# Shaping a nanobody against a type 11 methyltransferase

The target is a type 11 methyltransferase from Pseudomonadota, possibly one domain of a larger protein. The site is a mostly helical surface with an adjoining strand and loops, and the binder is a 126-residue nanobody.

Target sequence: MTTTHFSEYVEQHSSPQTIFVLGGGPSLKKHDLTPLNTPEHFVICCNQAFQLIPSAKITHHSDYAWWEQYQFRLASEFRGDFITGCGLGNSKTYPKAVTELKITPPTQWEQLFSSTMQVYGNNCGLQAMCIAHLFQPQNIVLIGFDFKTENGQSHGYATENSASIKRYESFWRMFLRDFTDFEKIKAKQWKKVFTDHPLPSIWNINPDSALSIYDRSKNLSDFL

Starting nanobody: QVQLVESGGGLVQAGGSLRLSCAASGRTEDVNLTGWYRQAPGKQRELVAAINKDGSTGYGDFVKGRFTISRGNAKNTVYLQMNSLSVEDTAVYYCAAFEFPKRYVVGMRTTVLSYWGQGTQVTVSS

Folding the sequences together gives this model.
Amino acid sequence: MTTTHFSEYVEQHSSPQTIFVLGGGPSLKKHDLTPLNTPEHFVICCNQAFQLIPSAKITHHSDYAWWEQYQFRLASEFRGDFITGCGLGNSKTYPKAVTELKITPPTQWEQLFSSTMQVYGNNCGLQAMCIAHLFQPQNIVLIGFDFKTENGQSHGYATENSASIKRYESFWRMFLRDFTDFEKIKAKQWKKVFTDHPLPSIWNINPDSALSIYDRSKNLSDFL
Amino acid sequence: QVQLVESGGGLVQAGGSLRLSCAASGRTEDVNLTGWYRQAPGKQRELVAAINKDGSTGYGDFVKGRFTISRGNAKNTVYLQMNSLSVEDTAVYYCAAFEFPKRYVVGMRTTVLSYWGQGTQVTVSS
Repeated sequence: MTTTHFSEYVEQHSSPQTIFVLGGGPSLKKHDLTPLNTPEHFVICCNQAFQLIPSAKITHHSDYAWWEQYQFRLASEFRGDFITGCGLGNSKTYPKAVTELKITPPTQWEQLFSSTMQVYGNNCGLQAMCIAHLFQPQNIVLIGFDFKTENGQSHGYATENSASIKRYESFWRMFLRDFTDFEKIKAKQWKKVFTDHPLPSIWNINPDSALSIYDRSKNLSDFL
Repeated sequence: QVQLVESGGGLVQAGGSLRLSCAASGRTEDVNLTGWYRQAPGKQRELVAAINKDGSTGYGDFVKGRFTISRGNAKNTVYLQMNSLSVEDTAVYYCAAFEFPKRYVVGMRTTVLSYWGQGTQVTVSS
């Protein structure tokens, strides 16, 4: 049995054709996700999305309270690796099975991509997309990256502690700005860190998404 | 390396209560989570309640405050207090224990070791 650090995992899985990143938006329900429920596809699930795709390679979360609540379902239901971009106080720890990435602060943007043990973003979706970049894929496909309500719903799955819609809308405006900031920082850092590798193409497969800075012209089937 | 023995199942009237017990033996020091899962005929196994080493608890959505998981004084026994039972709670209830890997293993999904009891039948009559 081989014991290795996450950086070795990234090296061994470098340059996949496509990484699918599942967010939490209501558009998740518009897709037949069944073909993605296999380790043959490279899928990163944010938060409760792991319940839709239990055979995904990675589940990601950014809040310790989420782990406290969902660790029990992960233990019995999920087959892939556990990753988090959460800061902890001294009184709390993750089990060794959880790979802990440190958050790159926006003020230290020159550190973006300098280590596979670091992640950028103030929300789970952005962090997961940043993690996908570490593998240098040709394509990153965003599913459930909506950042707006649909039919009065803020998520494509049940949540146990739903916030009011107005509170989510305030967060979404801030998160949309953070994606734009990430792209500006990425433009400065990519060639410096990944000298001979082209930038991944990013596709958002919800044409109605409020996250409008990525190409929305393709469907899930175009990447299967 | 870990054996789990359930007790306390049986037949109960709707609206009634039942207390399940799970006694763990063997190499229990490495167990991170212990809990209860249930399976009704033709359905997938689902989380009922679980408790970790530090006392944090988690519950299945259907529980809605009706069930409580707790740990005994010796910490090798876990209890599930089930109140306000309905016909939909009829299932085989399994005690399960989970051990997270002590270090990351590249190229494999995270291997969570699981240990399961034989199950105890809970039947709720109307």

Numbering is sequential along each chain and follows no antibody scheme. At the start, the nanobody's CDR1, CDR2 and framework gather around target F72 and R73, while CDR3 spreads over target A75, D81, F82 and A97 and reaches the helix carrying H5 and Y9.

All structures and outcomes here are computed, not measured. Each variant makes one swap in the incumbent, the best nanobody so far, and is compared with it.

## CDR3 and the CDR2 face

How does the P101->N variant, in CDR3, fare against the target compared with the starting design?

Result: It is predicted to fare better and becomes the incumbent. Proline rests against target A97, whereas asparagine only grazes it. The pose shifts, bringing binder W116 onto target S76 and taking binder R109 off target R79. The benefit may come from letting the loop resettle, since asparagine itself contributes little contact.

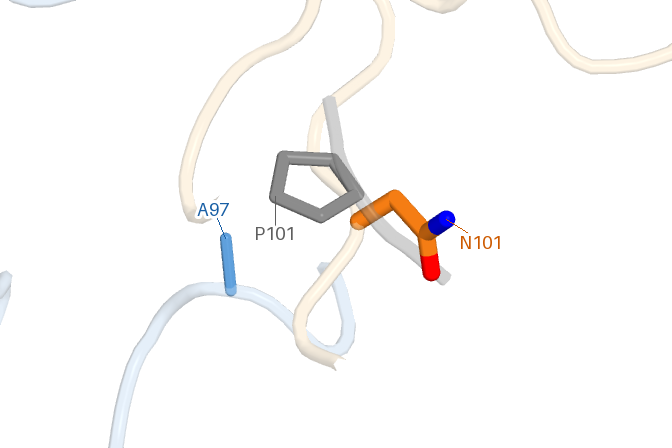
P101->N near target A97, with the old side chain gray, the new one orange and target residues blue. Only one of the repeated predictions is pictured each time, with dashes for its possible hydrogen bonds; the discussion ignores those that don't recur across predictions.

Is A50->D, in CDR2, expected to keep, gain or lose binding?

Result: It is expected to lose a great deal. Alanine lies against target F72, and with aspartate the nanobody cannot be placed reliably. Burying a charge against an aromatic ring is probably too costly.

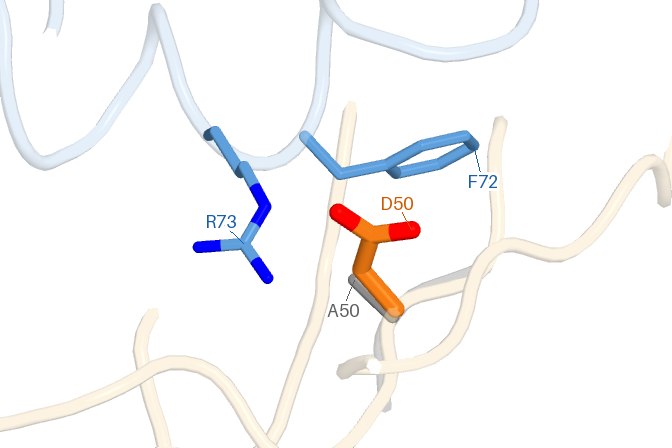
A50->D laid onto the earlier design's pose, beside target F72 and R73.

Does R109->E, in CDR3, damage binding?

Result: It does; predicted binding suffers. In the incumbent, arginine forms a salt bridge with target D81, while glutamate finds no lasting partner. Reversing the charge probably turns attraction into repulsion.

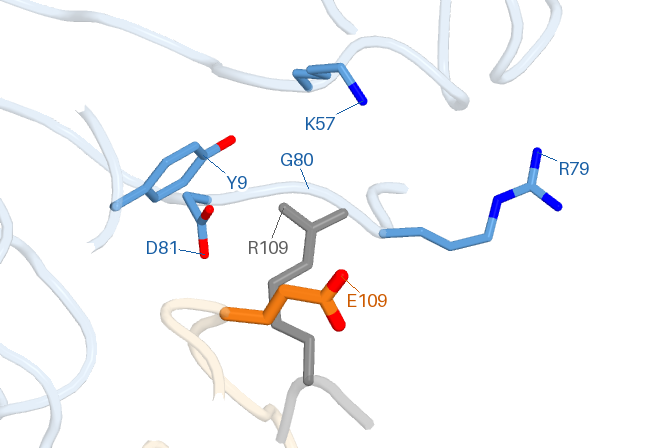
R109->E with target Y9, K57, R79, G80 and D81.

## Around the target's F72 helix

How would G58->M, in CDR2, change the interaction?

Result: It is predicted to weaken it. Glycine only brushes target F72, while methionine leans on both Q69 and F72, and the pose moves. Binder Y37 trades its hydrogen bond to the target F72 backbone for bonds to S76 and E77. Binder N52 leaves target F72, and binder D61 loses its salt bridge to target R73. These losses seem to outweigh the new contacts.

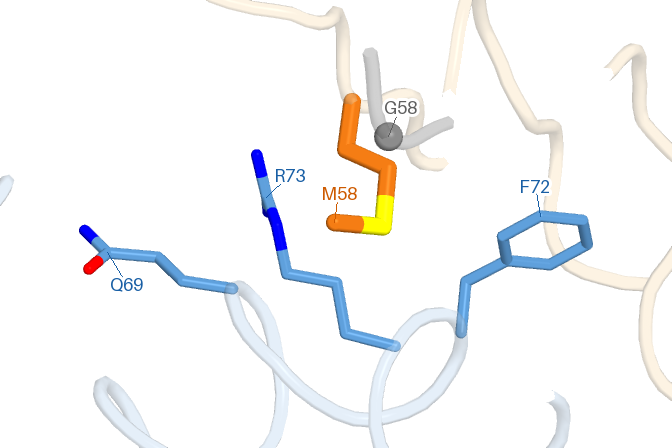
G58->M with target Q69, F72 and R73.

How does the L33->I variant, in CDR1, fare compared with the incumbent?

Result: It is computed to fare better and is carried forward. Both side chains sit against target Q71 and F72, so the contacts do not explain the gain. Isoleucine branches closer to the backbone and may fit the same space more snugly.

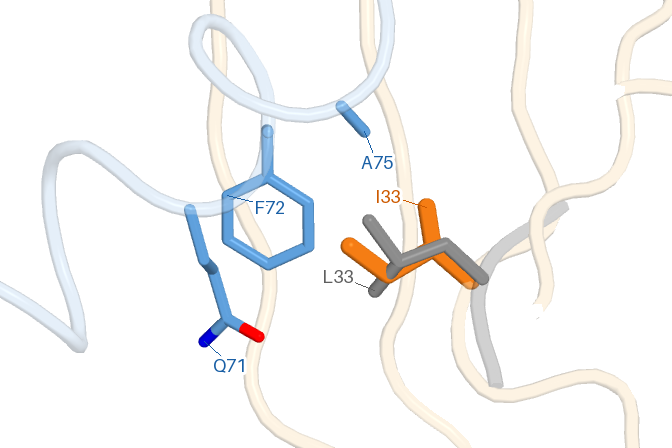
L33->I with target Q71, F72 and A75.

Is G58->S, in CDR2, expected to keep, gain or lose binding?

Result: A large loss is expected. Serine makes fuller contact with target F72 than glycine does, but binder L47 loses that ring, and the salt bridge from binder D61 to target R73 breaks again. Since both a small and a large side chain do harm, this position may need glycine's minimal size or backbone freedom.

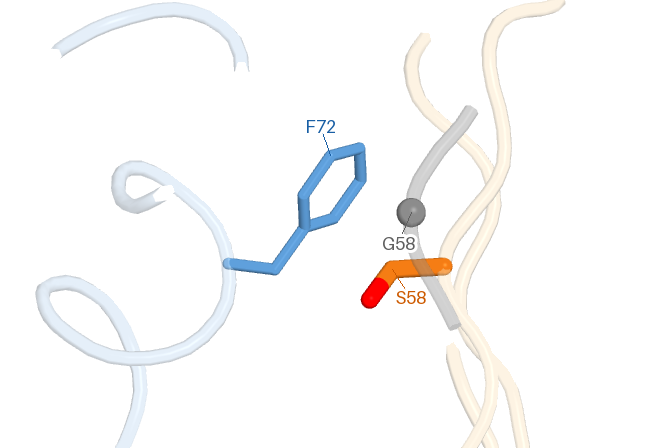
G58->S beside target F72.

Does S56->I, in CDR2, damage binding?

Result: It doesn't; predicted binding is stable, and the incumbent stays. Serine skims target Q71 and F72, whereas isoleucine reaches target E68. Binder R103 gains a hydrogen bond to the target K96 backbone as binder T111 leaves target F82, changes that may offset one another.

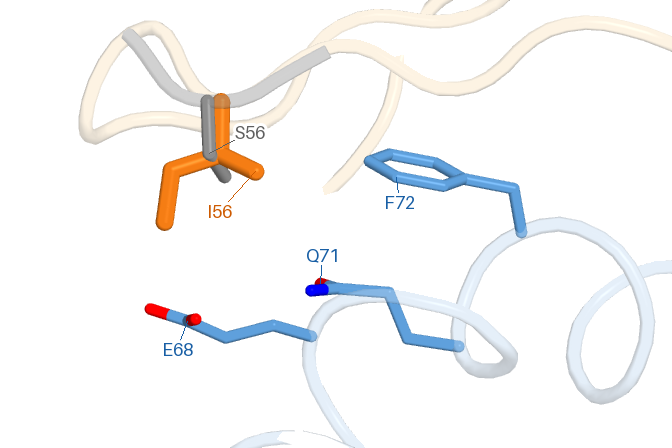
S56->I with target E68, Q71 and F72.

How would T57->Y, in CDR2, change the interaction?

Result: It is predicted to change little, and the swap is not kept. Both residues make only glancing contact with target F72, so the larger ring appears to go unused. New hydrogen bonds from binder S56 to target Q71 and from the binder Y59 backbone to target R73 bring no clear benefit.

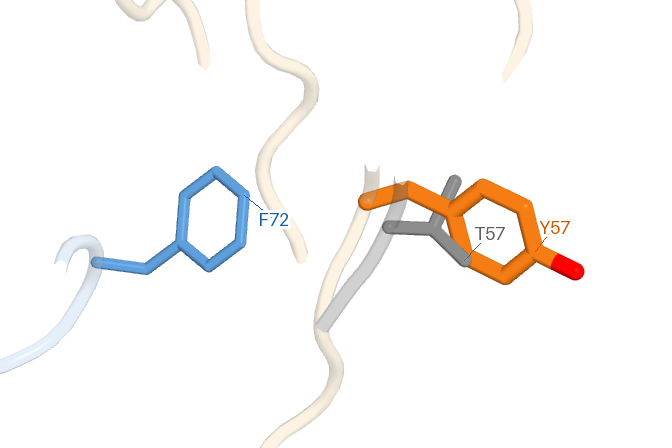
T57->Y beside target F72.

## The target's nonpolar patches and their rim

How does the T111->P variant, in CDR3, fare compared with the incumbent?

Result: It is predicted to fare better and takes over as incumbent. Threonine hydrogen-bonds to the target G80 backbone and touches target F82. Proline gives up that bond but nestles against both F82 and A97. As the pose shifts, binder Y104 gains a hydrogen bond to target D81 and contact with A97, and binder V106 reaches target F6, although binder F100 leaves target A75. The rigid, nonpolar ring may both suit this patch and hold the loop in a useful shape.

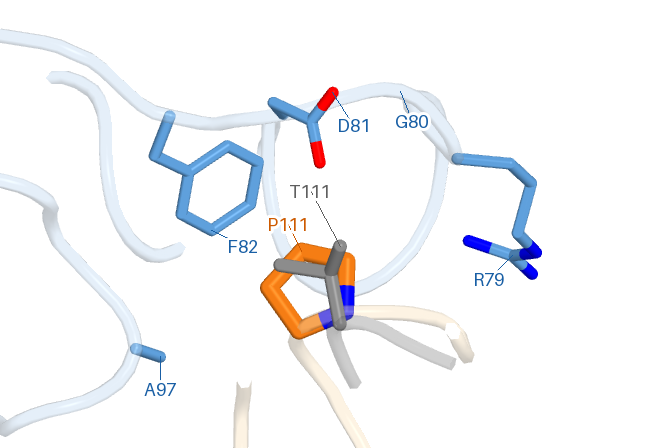
T111->P with target R79, G80, D81, F82 and A97.

Is S56->Y, in CDR2, expected to keep, gain or lose binding?

Result: It is expected to keep it, leaving the incumbent in place. Tyrosine exchanges serine's faint contact with target Q71 and F72 for a hydrogen bond to target K92. With isoleucine also neutral, this looks like a tolerant position on the rim.

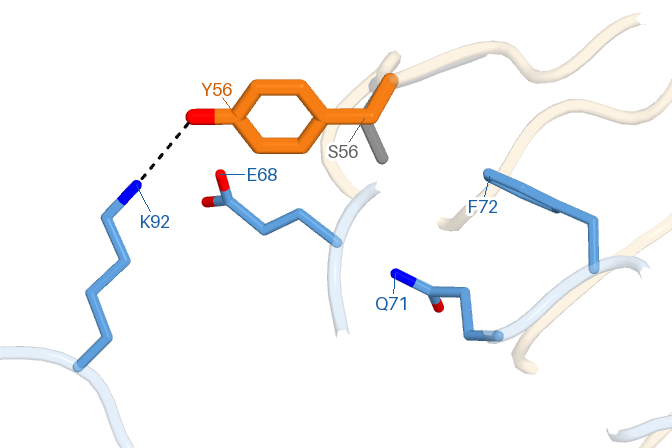
S56->Y with target E68, Q71, F72 and K92.

Does F98->A, in CDR3, damage binding?

Result: It does; predicted binding suffers badly. Phenylalanine covers target A75 and S76, while alanine scarcely reaches A75. Binder F100 picks up contacts, but binder L47, V105 and P111 lose theirs with target R73, H5 and F82, respectively. The ring probably fills a central space that supports both sides of the interface.

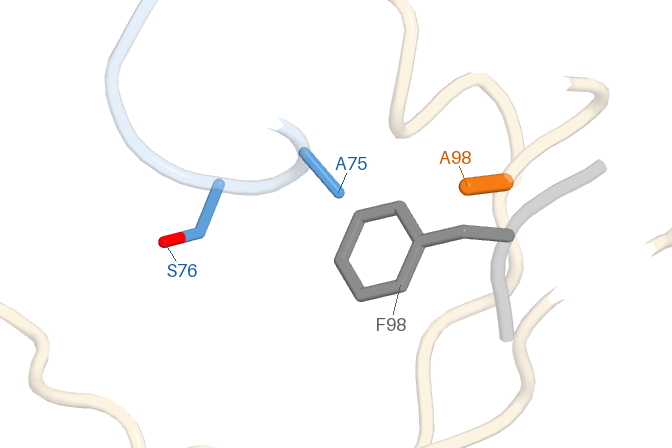
F98->A with target A75 and S76.

How would A50->D change the interaction when made in the present incumbent?

Result: It is predicted to weaken it greatly, as before. Alanine still sits against target F72, and aspartate again leaves no trustworthy arrangement of the complex. The swaps adopted in between do not appear to make this spot any friendlier to a charge.

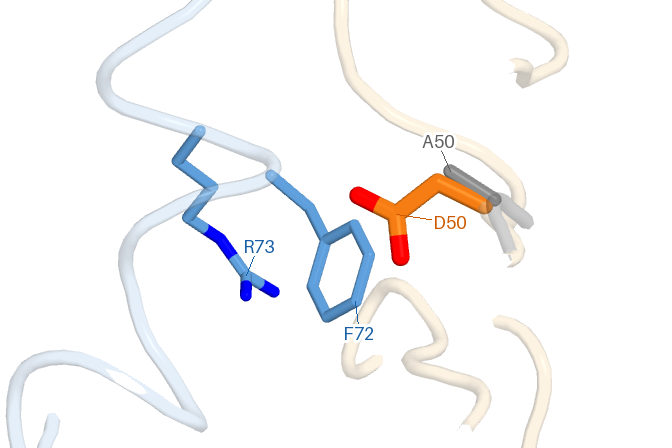
A50->D superimposed on the earlier design's pose, with target F72 and R73.

## CDR3 around target D81 and A97

How does the G107->D variant, in CDR3, fare compared with the incumbent?

Result: It is computed to fare worse. The glycine backbone hydrogen-bonds to target D81, whereas aspartate holds no consistent contact. Binder Y104 also loses target D81 and A97, and binder V106 loses target F6. New contacts, such as binder M108 with target Y9, do not make up the difference. Repulsion between the two aspartates, or lost backbone flexibility, could be responsible.

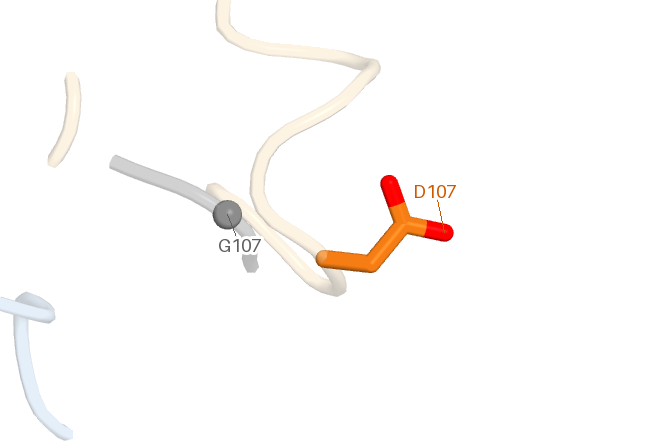
G107->D, with the old binder laid onto the new pose.

Is V106->E, in CDR3, expected to keep, gain or lose binding?

Result: It is expected to lose binding. Valine tucks against target F6, Y9 and D81, but glutamate settles on none of them. Binder Y104, V105 and G107 also lose contacts, though binder F100 and R109 gain some. An acid is probably a poor match for two aromatic rings and another acid.

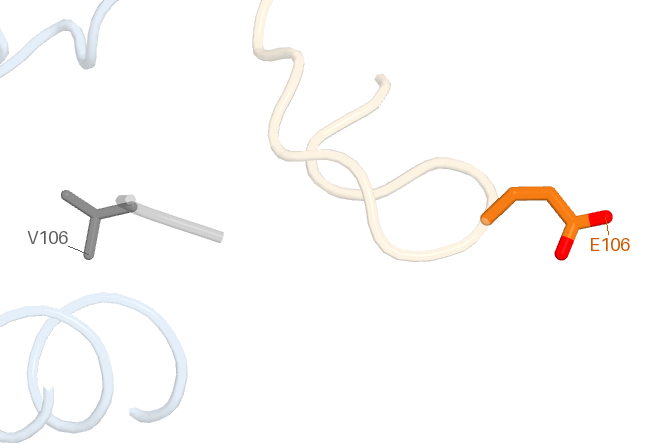
V106->E, with the old binder superimposed on the new pose.

Does F100->W, in CDR3, damage binding?

Result: It doesn't; modelled binding is about the same, so phenylalanine stays. Tryptophan retains the contacts with target W67, P95 and A97 and adds Q71 and A75. There seems to be room for a larger ring, but no clear reward for it.

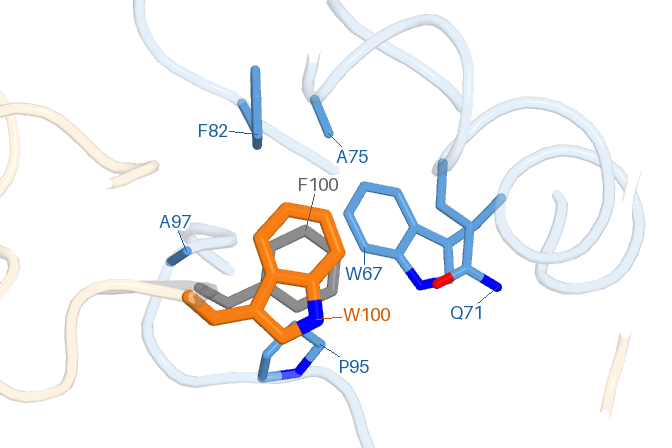
F100->W with target W67, Q71, A75, F82, P95 and A97.

How would Y104->H, in CDR3, change the interaction?

Result: It is predicted to weaken it. Histidine preserves the hydrogen bond to target D81 but lies against target H5 instead of A97. Binder V105 loses target H5 and binder V106 loses target F6 and Y9, while binder F100 regains target A75. Tyrosine's longer reach may help position the loop in a way the hydrogen bond alone cannot.

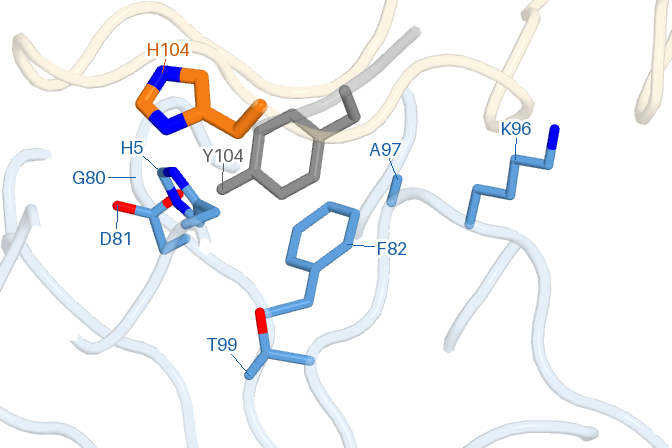
Y104->H with target residues including H5, D81 and A97.

## The whole interface

The best design carries P101->N, L33->I and T111->P. It is predicted to be far better than the starting nanobody, and its interface is modelled with confidence.

Final nanobody: QVQLVESGGGLVQAGGSLRLSCAASGRTEDVNITGWYRQAPGKQRELVAAINKDGSTGYGDFVKGRFTISRGNAKNTVYLQMNSLSVEDTAVYYCAAFEFNKRYVVGMRTPVLSYWGQGTQVTVSS

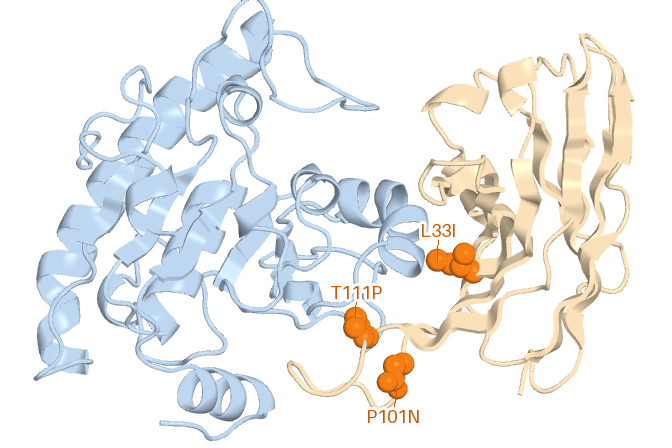
The final complex, with the target pale blue, the binder pale orange and the side chains that differ from the start as orange spheres.

What does this target want from a binder?

Around target F72, the predictions favor a close, largely nonpolar fit, with isoleucine at binder position 33, alanine at 50 and glycine at 58. Binder Y37, L47 and N52 complete this surface, and binder D61 pairs with target R73, though these four are not tested directly. Binder positions 56 and 57 accept the larger side chains tried, without benefit.

In CDR3, the predictions favor a large ring at 98 over target A75 and S76, either phenylalanine or tryptophan at 100, and tyrosine at 104 to span target D81 and A97. Nonpolar valine at 106 suits target F6 and Y9, and glycine at 107 offers its backbone to target D81. Proline's value depends on its place: it is preferred to threonine at 111, while asparagine is preferred to it at 101.

The predictions argue against acidic side chains at binder position 50, beside target F72, and at binder positions 106, 107 and 109, near target D81. They also argue against shrinking binder F98 or adding a side chain at binder G58. An extra contact is no guarantee of improvement, so each swap is best judged by what happens across the whole interface.